The target, an ASCH domain-containing protein from Bacillota: MIIIKVNEVPNSKESLKARVRRAWRMNVDRLYNQEELAAVYRGEILEVYKIISYKKDEQRPDRVAFELEEISSQLKGKKIIYKTANPATILDVTDLVFV

The starting binder, an antibody Fv: VH: EVQLVQSGAEVKKPGESLKISCKGSGYTFSQYYVGWVRQMPGKGLEWMGMIHAEFDITRYSPSFQGQVTISADKSITTAYLQWSSLKASDTAMYYCARSIQKIRDGDVVPWGQGTLVTVSS VL: DIVMTQTPLSSPVTLGQPASISCRSSQSLANSKGNNYLSWLQQRPGQPPRLLIYKASNRASGVPDRFSGSGAGTDFTLKISRVEAEDVGVYYCMQDLNGQYTFGGGTKVEIK

Predicted structure:
Amino acid sequence: MIIIKVNEVPNSKESLKARVRRAWRMNVDRLYNQEELAAVYRGEILEVYKIISYKKDEQRPDRVAFELEEISSQLKGKKIIYKTANPATILDVTDLVFV
Amino acid sequence: EVQLVQSGAEVKKPGESLKISCKGSGYTFSQYYVGWVRQMPGKGLEWMGMIHAEFDITRYSPSFQGQVTISADKSITTAYLQWSSLKASDTAMYYCARSIQKIRDGDVVPWGQGTLVTVSS
Amino acid sequence: DIVMTQTPLSSPVTLGQPASISCRSSQSLANSKGNNYLSWLQQRPGQPPRLLIYKASNRASGVPDRFSGSGAGTDFTLKISRVEAEDVGVYYCMQDLNGQYTFGGGTKVEIK
């Protein structure tokens, strides 16, 4: 699962998706078979997306952009302990520590 | 229509070079891996490797690492499989296929029609 | 490498009767969410392979419901509930857990 931290809560689902889908510095080799992306604010999971595809970001070609689709998830609304300062990371769902 | 169309059959001699092609259409070619699969006469399928044309990231099966070169030209939505020096043991059918990663419900995962390569002295 | 072992090598079957094909992997194909990265391919005589089943049990687009996949971890099964003449061919299991694909040796289904 890809975890994306946001600094503020966007006004809409559309704005949240637009914020989290692009311009992330990531090791592309680690994206193979990553199926889901969670948007997180201060430890709270705001939304979970299915990753449809990924490409170079149009404005920042050294970064990654995703094509995302909202999905139902039991993780939405839960709080997690996030130990890294990196705003974009890859975690195993079983390694998530819930509060 | 989502499809992969391969270059035509090849008859070669040992030691010759060869580059075969796989052209994608009907989908965003550069956003998916394209893989190559060998099938020797009367044998099963062998994964050779794959390429992501957007990032130019190539993965090889250990059995094929250093034996072939996989490349792509995203401007013409085409992947390539290349030998610098063919051997008689390279005689096989070669398929390209879009990888099954990130498959959505109802997606078609295309395979090419195959390219027969015959290498004989 | 993850080794894929298929049984049987050949499955002669009477038209309209069921067929069952087994695939075993040398290590679990499940990720931490329980998704199994196991697929089944069909190759009819003289044709390229086509995807039948992905993630162990999901039928690909246009695949008849007489094809079903089951299993988890290291043990997987493809079933054809009623074999038809068009089902003649070779069936392969395939894994892609870590972005390195491996195939089973294939199972030939033929009408006896």

The site spans the target's strand from Lys50 to Lys56, helix residues Val28 and Asp29, a loop bearing Tyr32 and Asn33, and the acidic Glu35, Glu36 and Asp92. Binder residues are marked VH or VL, unmarked residues belong to the target, and numbering is sequential along each chain. All structures and outcomes are computed predictions, untested by experiment. Each round mutates the reference, the best design so far, and only improvements are carried forward.

## Round 1

Problem: With tryptophan in place of VH Phe55, does predicted binding go down?

Solution: Yes, it goes down. The phenylalanine nestles among Val28, Tyr54, Lys55, Lys56 and Val64, whereas the mutant cannot be placed reliably. The larger ring probably fits poorly.

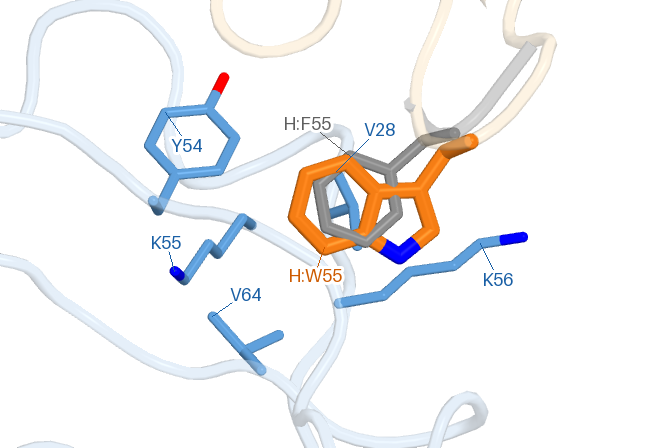
Tryptophan (orange) in place of VH Phe55 (gray), with target Val28, Tyr54 and Val64 (blue). In every panel, a dashed line is a polar contact in that particular model; the text counts only contacts that most of the models share.

## Round 2

Problem: Is a version with lysine in place of VH Ile57, tryptophan for VH Arg104, leucine for VL Tyr37 and valine for VL Asp96 a better binder than the reference?

Solution: No, they are predicted to be on par. The lysine trades contact with Val28 for a salt bridge to Asp29, and the tryptophan meets Glu35 and Lys50 instead of Ile52. Both VL positions lose their hydrogen bonds, so gains and losses may cancel.

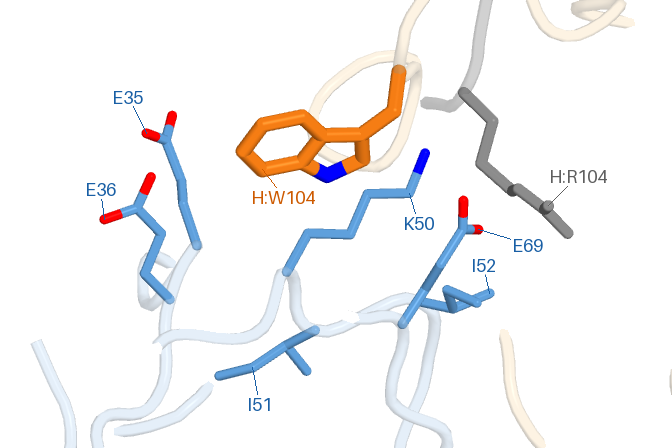
Tryptophan in place of VH Arg104, with target Glu35, Lys50 and Ile52.

## Round 3

Problem: Would arginine in place of VH Phe55 compromise the binder's hold?

Solution: Yes, the predicted hold weakens. No dependable bound arrangement emerges. A flexible, charged side chain presumably cannot reproduce the ring's fit against Val28, Tyr54 and Val64.

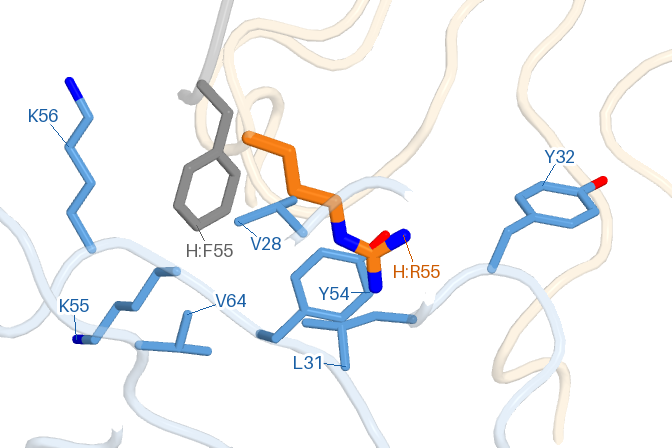
Arginine in place of VH Phe55, laid onto the earlier pose, with target Val28, Tyr54 and Val64.

## Round 4

Problem: What consequence does glycine in place of VL Asp96 have for binding?

Solution: Predicted binding becomes weaker. The aspartate hydrogen-bonds to Tyr32 and, through its backbone, to Asn33, while the mutant's placement is uncertain. Glycine may make this loop too flexible.

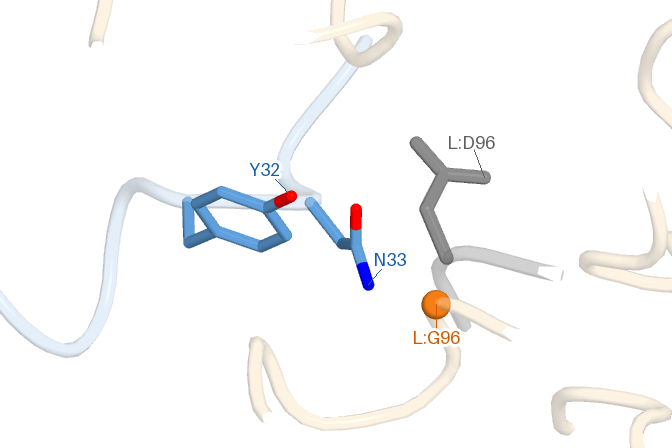
Glycine in place of VL Asp96, with target Tyr32 and Asn33.

## Round 5

Problem: With histidine in place of VH Tyr32 and aspartate in place of VH Glu54, does predicted binding go down?

Solution: No, it rises greatly, and this becomes the reference. The tyrosine only grazes Ile52, whereas histidine rests against Ser53. The shorter aspartate keeps glutamate's contacts with Lys55 and Lys56. VH His52 and VH Lys102 gain hydrogen bonds to the target's backbone, although some VL contacts lapse. VH may sit more snugly, but neither mutation can be credited alone.

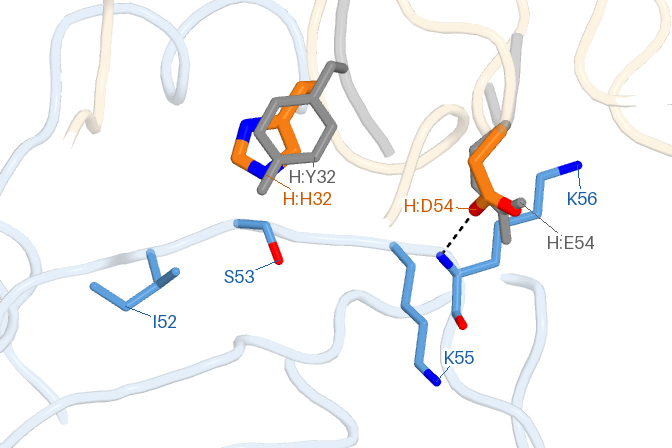
Histidine in place of VH Tyr32 and aspartate in place of VH Glu54, with target Ser53, Lys55 and Lys56.

## Round 6

Problem: Does arginine in place of VL Tyr37 make a better binder than the reference?

Solution: No, it is predicted to be poorer. A salt bridge replaces tyrosine's hydrogen bond and packing with Glu35, and VL contacts with Asp92 and Val93 disappear. Charge pairing and new hydrogen bonds elsewhere apparently fail to compensate.

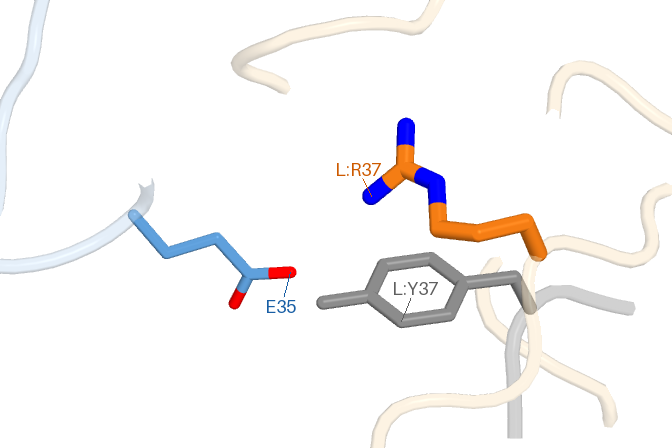
Arginine in place of VL Tyr37, with target Glu35.

## Round 7

Problem: Would threonine in place of VL Ser32 compromise the hold?

Solution: Unlikely; the modelled hold stays about the same, and the reference stands. Both hydroxyls hydrogen-bond to Asp92, and threonine's added packing there seems to matter little.

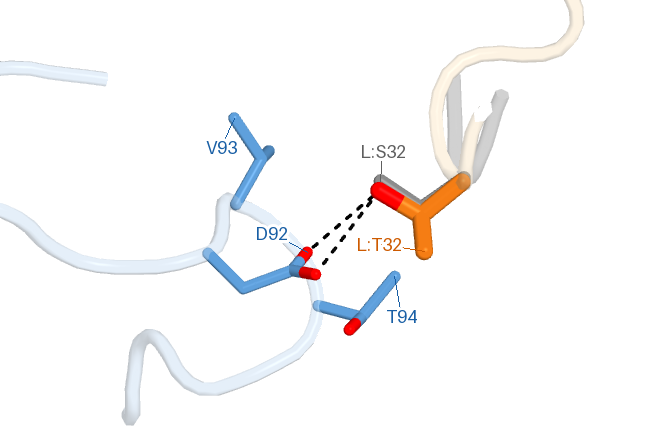
Threonine in place of VL Ser32, with target Asp92.

## Round 8

Problem: What happens to binding with phenylalanine in place of VH Gln31, tryptophan for VH Lys102, and asparagine for both VH Arg59 and VL Lys55?

Solution: Predicted binding becomes much weaker. The asparagines lose arginine's contacts with Asp29 and Tyr32 and lysine's salt bridge to Glu35. The new rings lie against the strand but forfeit hydrogen bonds to Ser53 and the backbone of Leu31 and Tyr32. No single loss can be blamed.

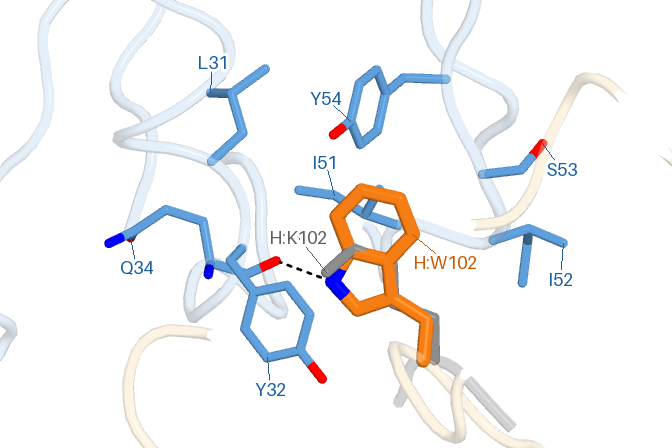
Tryptophan in place of VH Lys102, with target Gln34, Ile51, Ile52 and Tyr54.

## Round 9

Problem: With glutamate in place of VH Asp54, glycine for VH Gln101, phenylalanine for VH Lys102 and glutamine for VL Lys33, does predicted binding go down?

Solution: Yes, it goes down. Glutamate still engages Lys55 and Lys56, but glycine scarcely reaches Tyr32, phenylalanine drops lysine's hydrogen bonds to the target's backbone, and glutamine loses the Glu36 salt bridge. Their separate effects are unresolved.

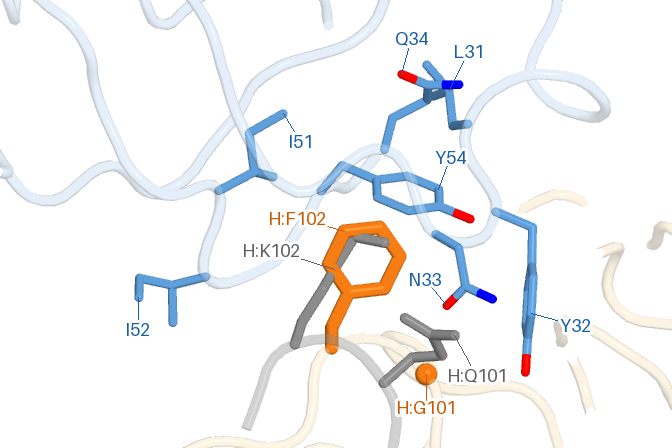
Glycine in place of VH Gln101 and phenylalanine in place of VH Lys102, with target Tyr32, Gln34 and Tyr54.

## Round 10

Problem: Is the version with isoleucine in place of VH Thr28 a better binder than the reference?

Solution: No, it is computed to be poorer. Threonine just brushes Ser53, and isoleucine makes no lasting contact. A salt bridge from VH Arg104 to Glu69 disappears, but the local contacts do not explain the result.

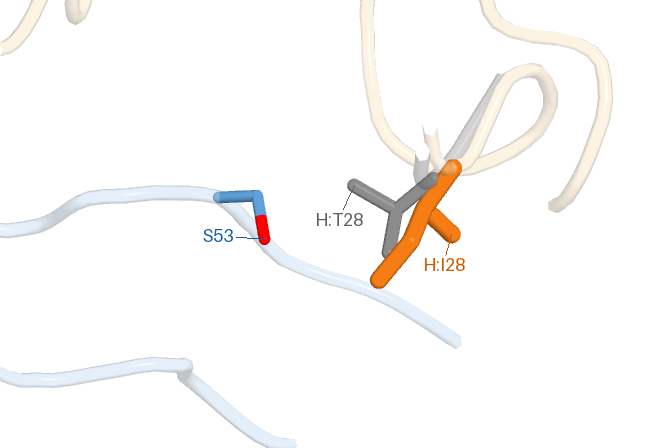
Isoleucine in place of VH Thr28, with target Ser53.

## Round 11

Problem: Would leucine in place of both VH Gln31 and VL Tyr37, serine for VL Asp96 and lysine for VL Tyr101 compromise the hold?

Solution: Yes, the predicted hold suffers severely. The reference hydrogen-bonds to Ser53, Glu35 and Tyr32 from these positions. Removing those bonds together may be costly, though the mutant's structure is too uncertain to tell.

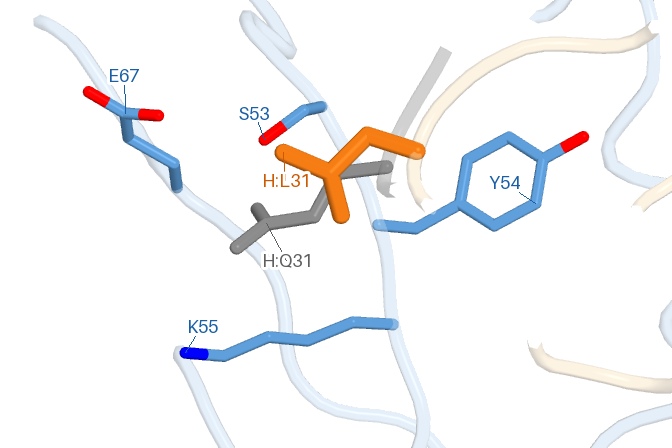
Leucine in place of VH Gln31, with target Ser53 and Lys55.

## Round 12

Problem: What consequence follows from leucine in place of VH Ile57, tyrosine for VH Arg59, arginine for VL Ser32 and phenylalanine for VL Tyr101?

Solution: Predicted binding becomes weaker. Leucine still touches Val28, and the new arginine forms salt bridges with Asp92 and Asp95. However, Tyr32 loses its packing with VH Arg59 and its hydrogen bond to VL Tyr101, which may outweigh those gains.

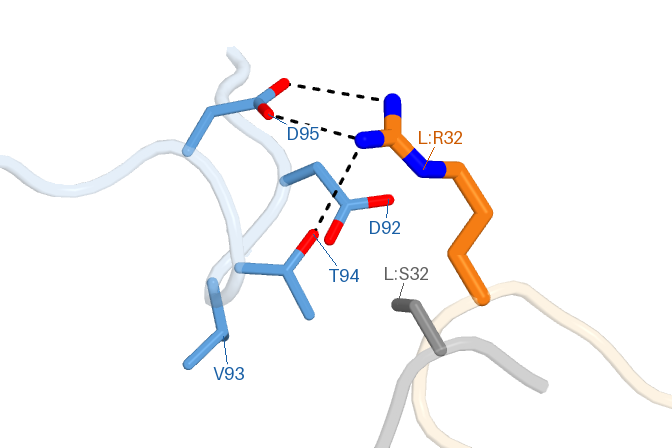
Arginine in place of VL Ser32, with target Asp92, Thr94 and Asp95.

## Round 13

Problem: With only tyrosine in place of VH Arg59, does predicted binding go down?

Solution: Yes, it goes down. Arginine hydrogen-bonds to the backbone of Asp29 and lies against Tyr32, while tyrosine only hydrogen-bonds to Asp29. Arginine's long, cationic side chain probably suits the carbonyl and aromatic ring together.

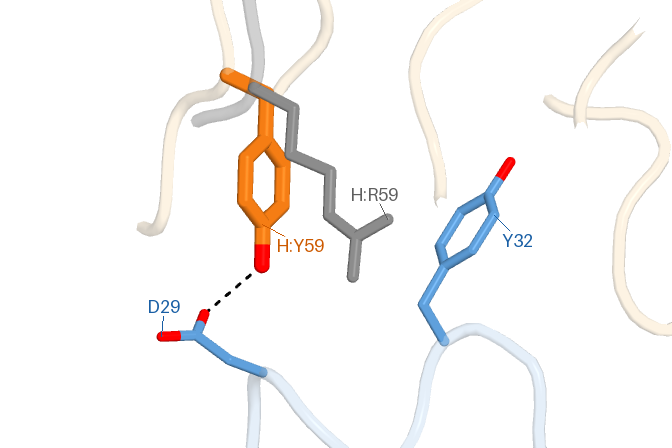
Tyrosine in place of VH Arg59, with target Asp29 and Tyr32.

## Round 14

Problem: Is a version with tyrosine in place of VH Gln31, leucine for VH Ile103, threonine for VL Ser32 and isoleucine for VL Tyr101 a better binder?

Solution: Yes, it is predicted to be better and becomes the reference. Tyrosine keeps contact with Lys55, leucine the backbone hydrogen bond to Lys50, and threonine the bond to Asp92. Hydrogen bonds to Ser53 and Tyr32 go, but VH Gln101 gains one to Asn33 and VL Asn35 one to Glu35. These indirect gains may explain the joint benefit.

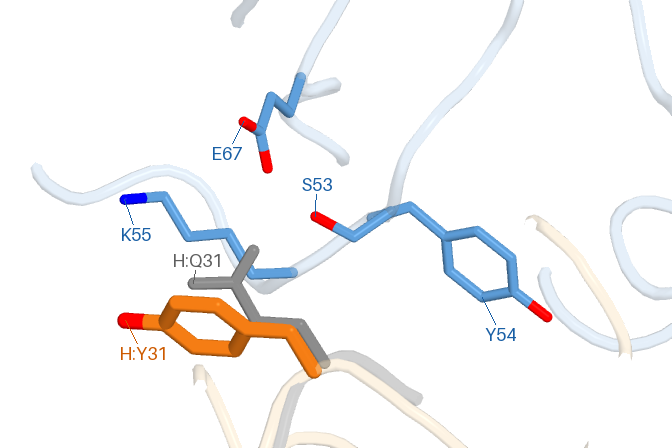
Tyrosine in place of VH Gln31, with target Ser53 and Lys55.

## Round 15

Problem: Would glutamate in place of both VH Tyr31 and VL Lys33, glycine for VH Gln101 and serine for VL Thr32 compromise the hold?

Solution: Yes, the modelled hold weakens greatly. VH Glu31 gains a salt bridge to Lys55, and serine still engages Asp92. But glycine gives up glutamine's grip on Tyr32 and Asn33, and VL Glu33 faces Glu36 with like charge. Both are plausible causes, though neither is isolated.

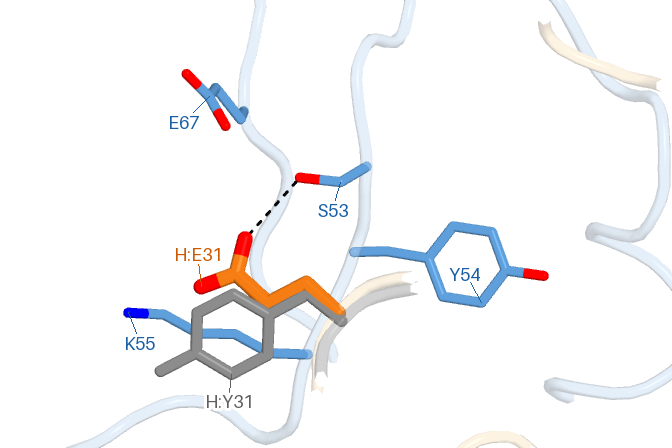
Glutamate in place of VH Tyr31, with target Ser53, Tyr54 and Lys55.

## Round 16

Problem: What consequence does glycine in place of VH Lys102 have for binding?

Solution: Predicted binding becomes stronger, and the mutation is kept. Lysine hydrogen-bonds to the backbone of Leu31, Tyr32 and Gln34 and leans on Ile51, Ile52 and Tyr54, whereas glycine merely skims the strand. VH Gln101 gains a hydrogen bond to Tyr32 and, like VL Tyr37, new packing with Asn33. Removing lysine may relieve crowding or the cost of burying a charge.

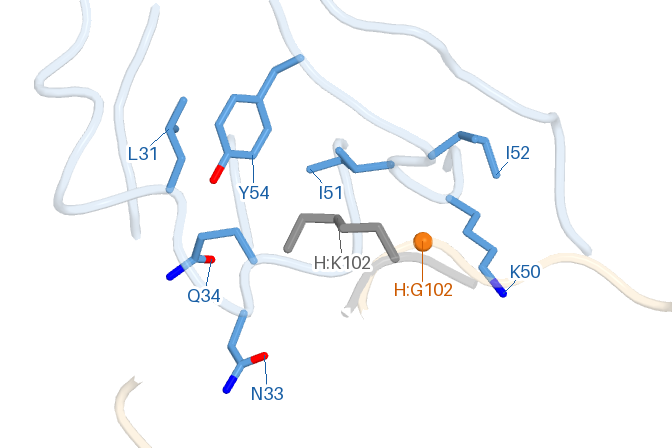
Glycine in place of VH Lys102, with target Gln34, Ile51, Ile52 and Tyr54.

## What the target favors

The best design overall comes from round 16: VH: EVQLVQSGAEVKKPGESLKISCKGSGYTFSYHYVGWVRQMPGKGLEWMGMIHADFDITRYSPSFQGQVTISADKSITTAYLQWSSLKASDTAMYYCARSIQGLRDGDVVPWGQGTLVTVSS VL: DIVMTQTPLSSPVTLGQPASISCRSSQSLANTKGNNYLSWLQQRPGQPPRLLIYKASNRASGVPDRFSGSGAGTDFTLKISRVEAEDVGVYYCMQDLNGQITFGGGTKVEIK

It carries VH Tyr31, VH His32, VH Asp54, VH Gly102, VH Leu103, VL Thr32 and VL Ile101, and is predicted to bind far better than the start.

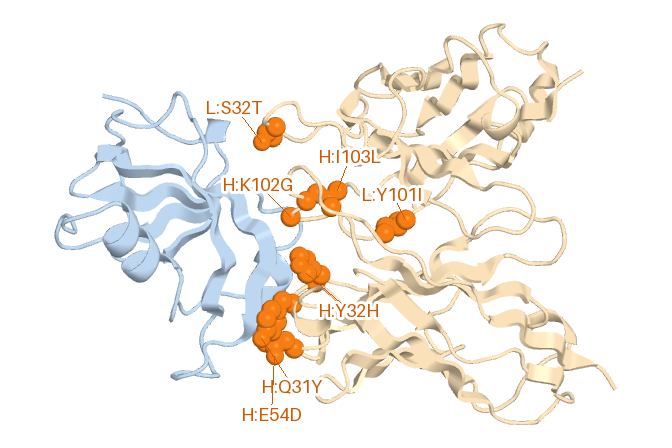
The final complex, with the target pale blue, the binder pale orange and mutated side chains as orange spheres.

The predictions favor phenylalanine at VH 55 against Val28, Tyr54 and Val64, arginine at VH 59 spanning Asp29 and Tyr32, and tyrosine at VL 37 beside Glu35. Along the strand, they reward VH His32 and VH Asp54 as a pair. Around Tyr32 and Asn33, they favor polar partners such as VH Gln101 and VL Asp96, with glycine at VH 102. Combined mutations also suggest keeping VL Lys33 and VL Lys55 opposite Glu36 and Glu35.

They disfavor tryptophan or arginine at VH 55, tyrosine at VH 59, isoleucine at VH 28, arginine at VL 37, glycine at VL 96 and probably an acid facing Glu36. A side chain's fit appears to matter more here than extra contacts or salt bridges.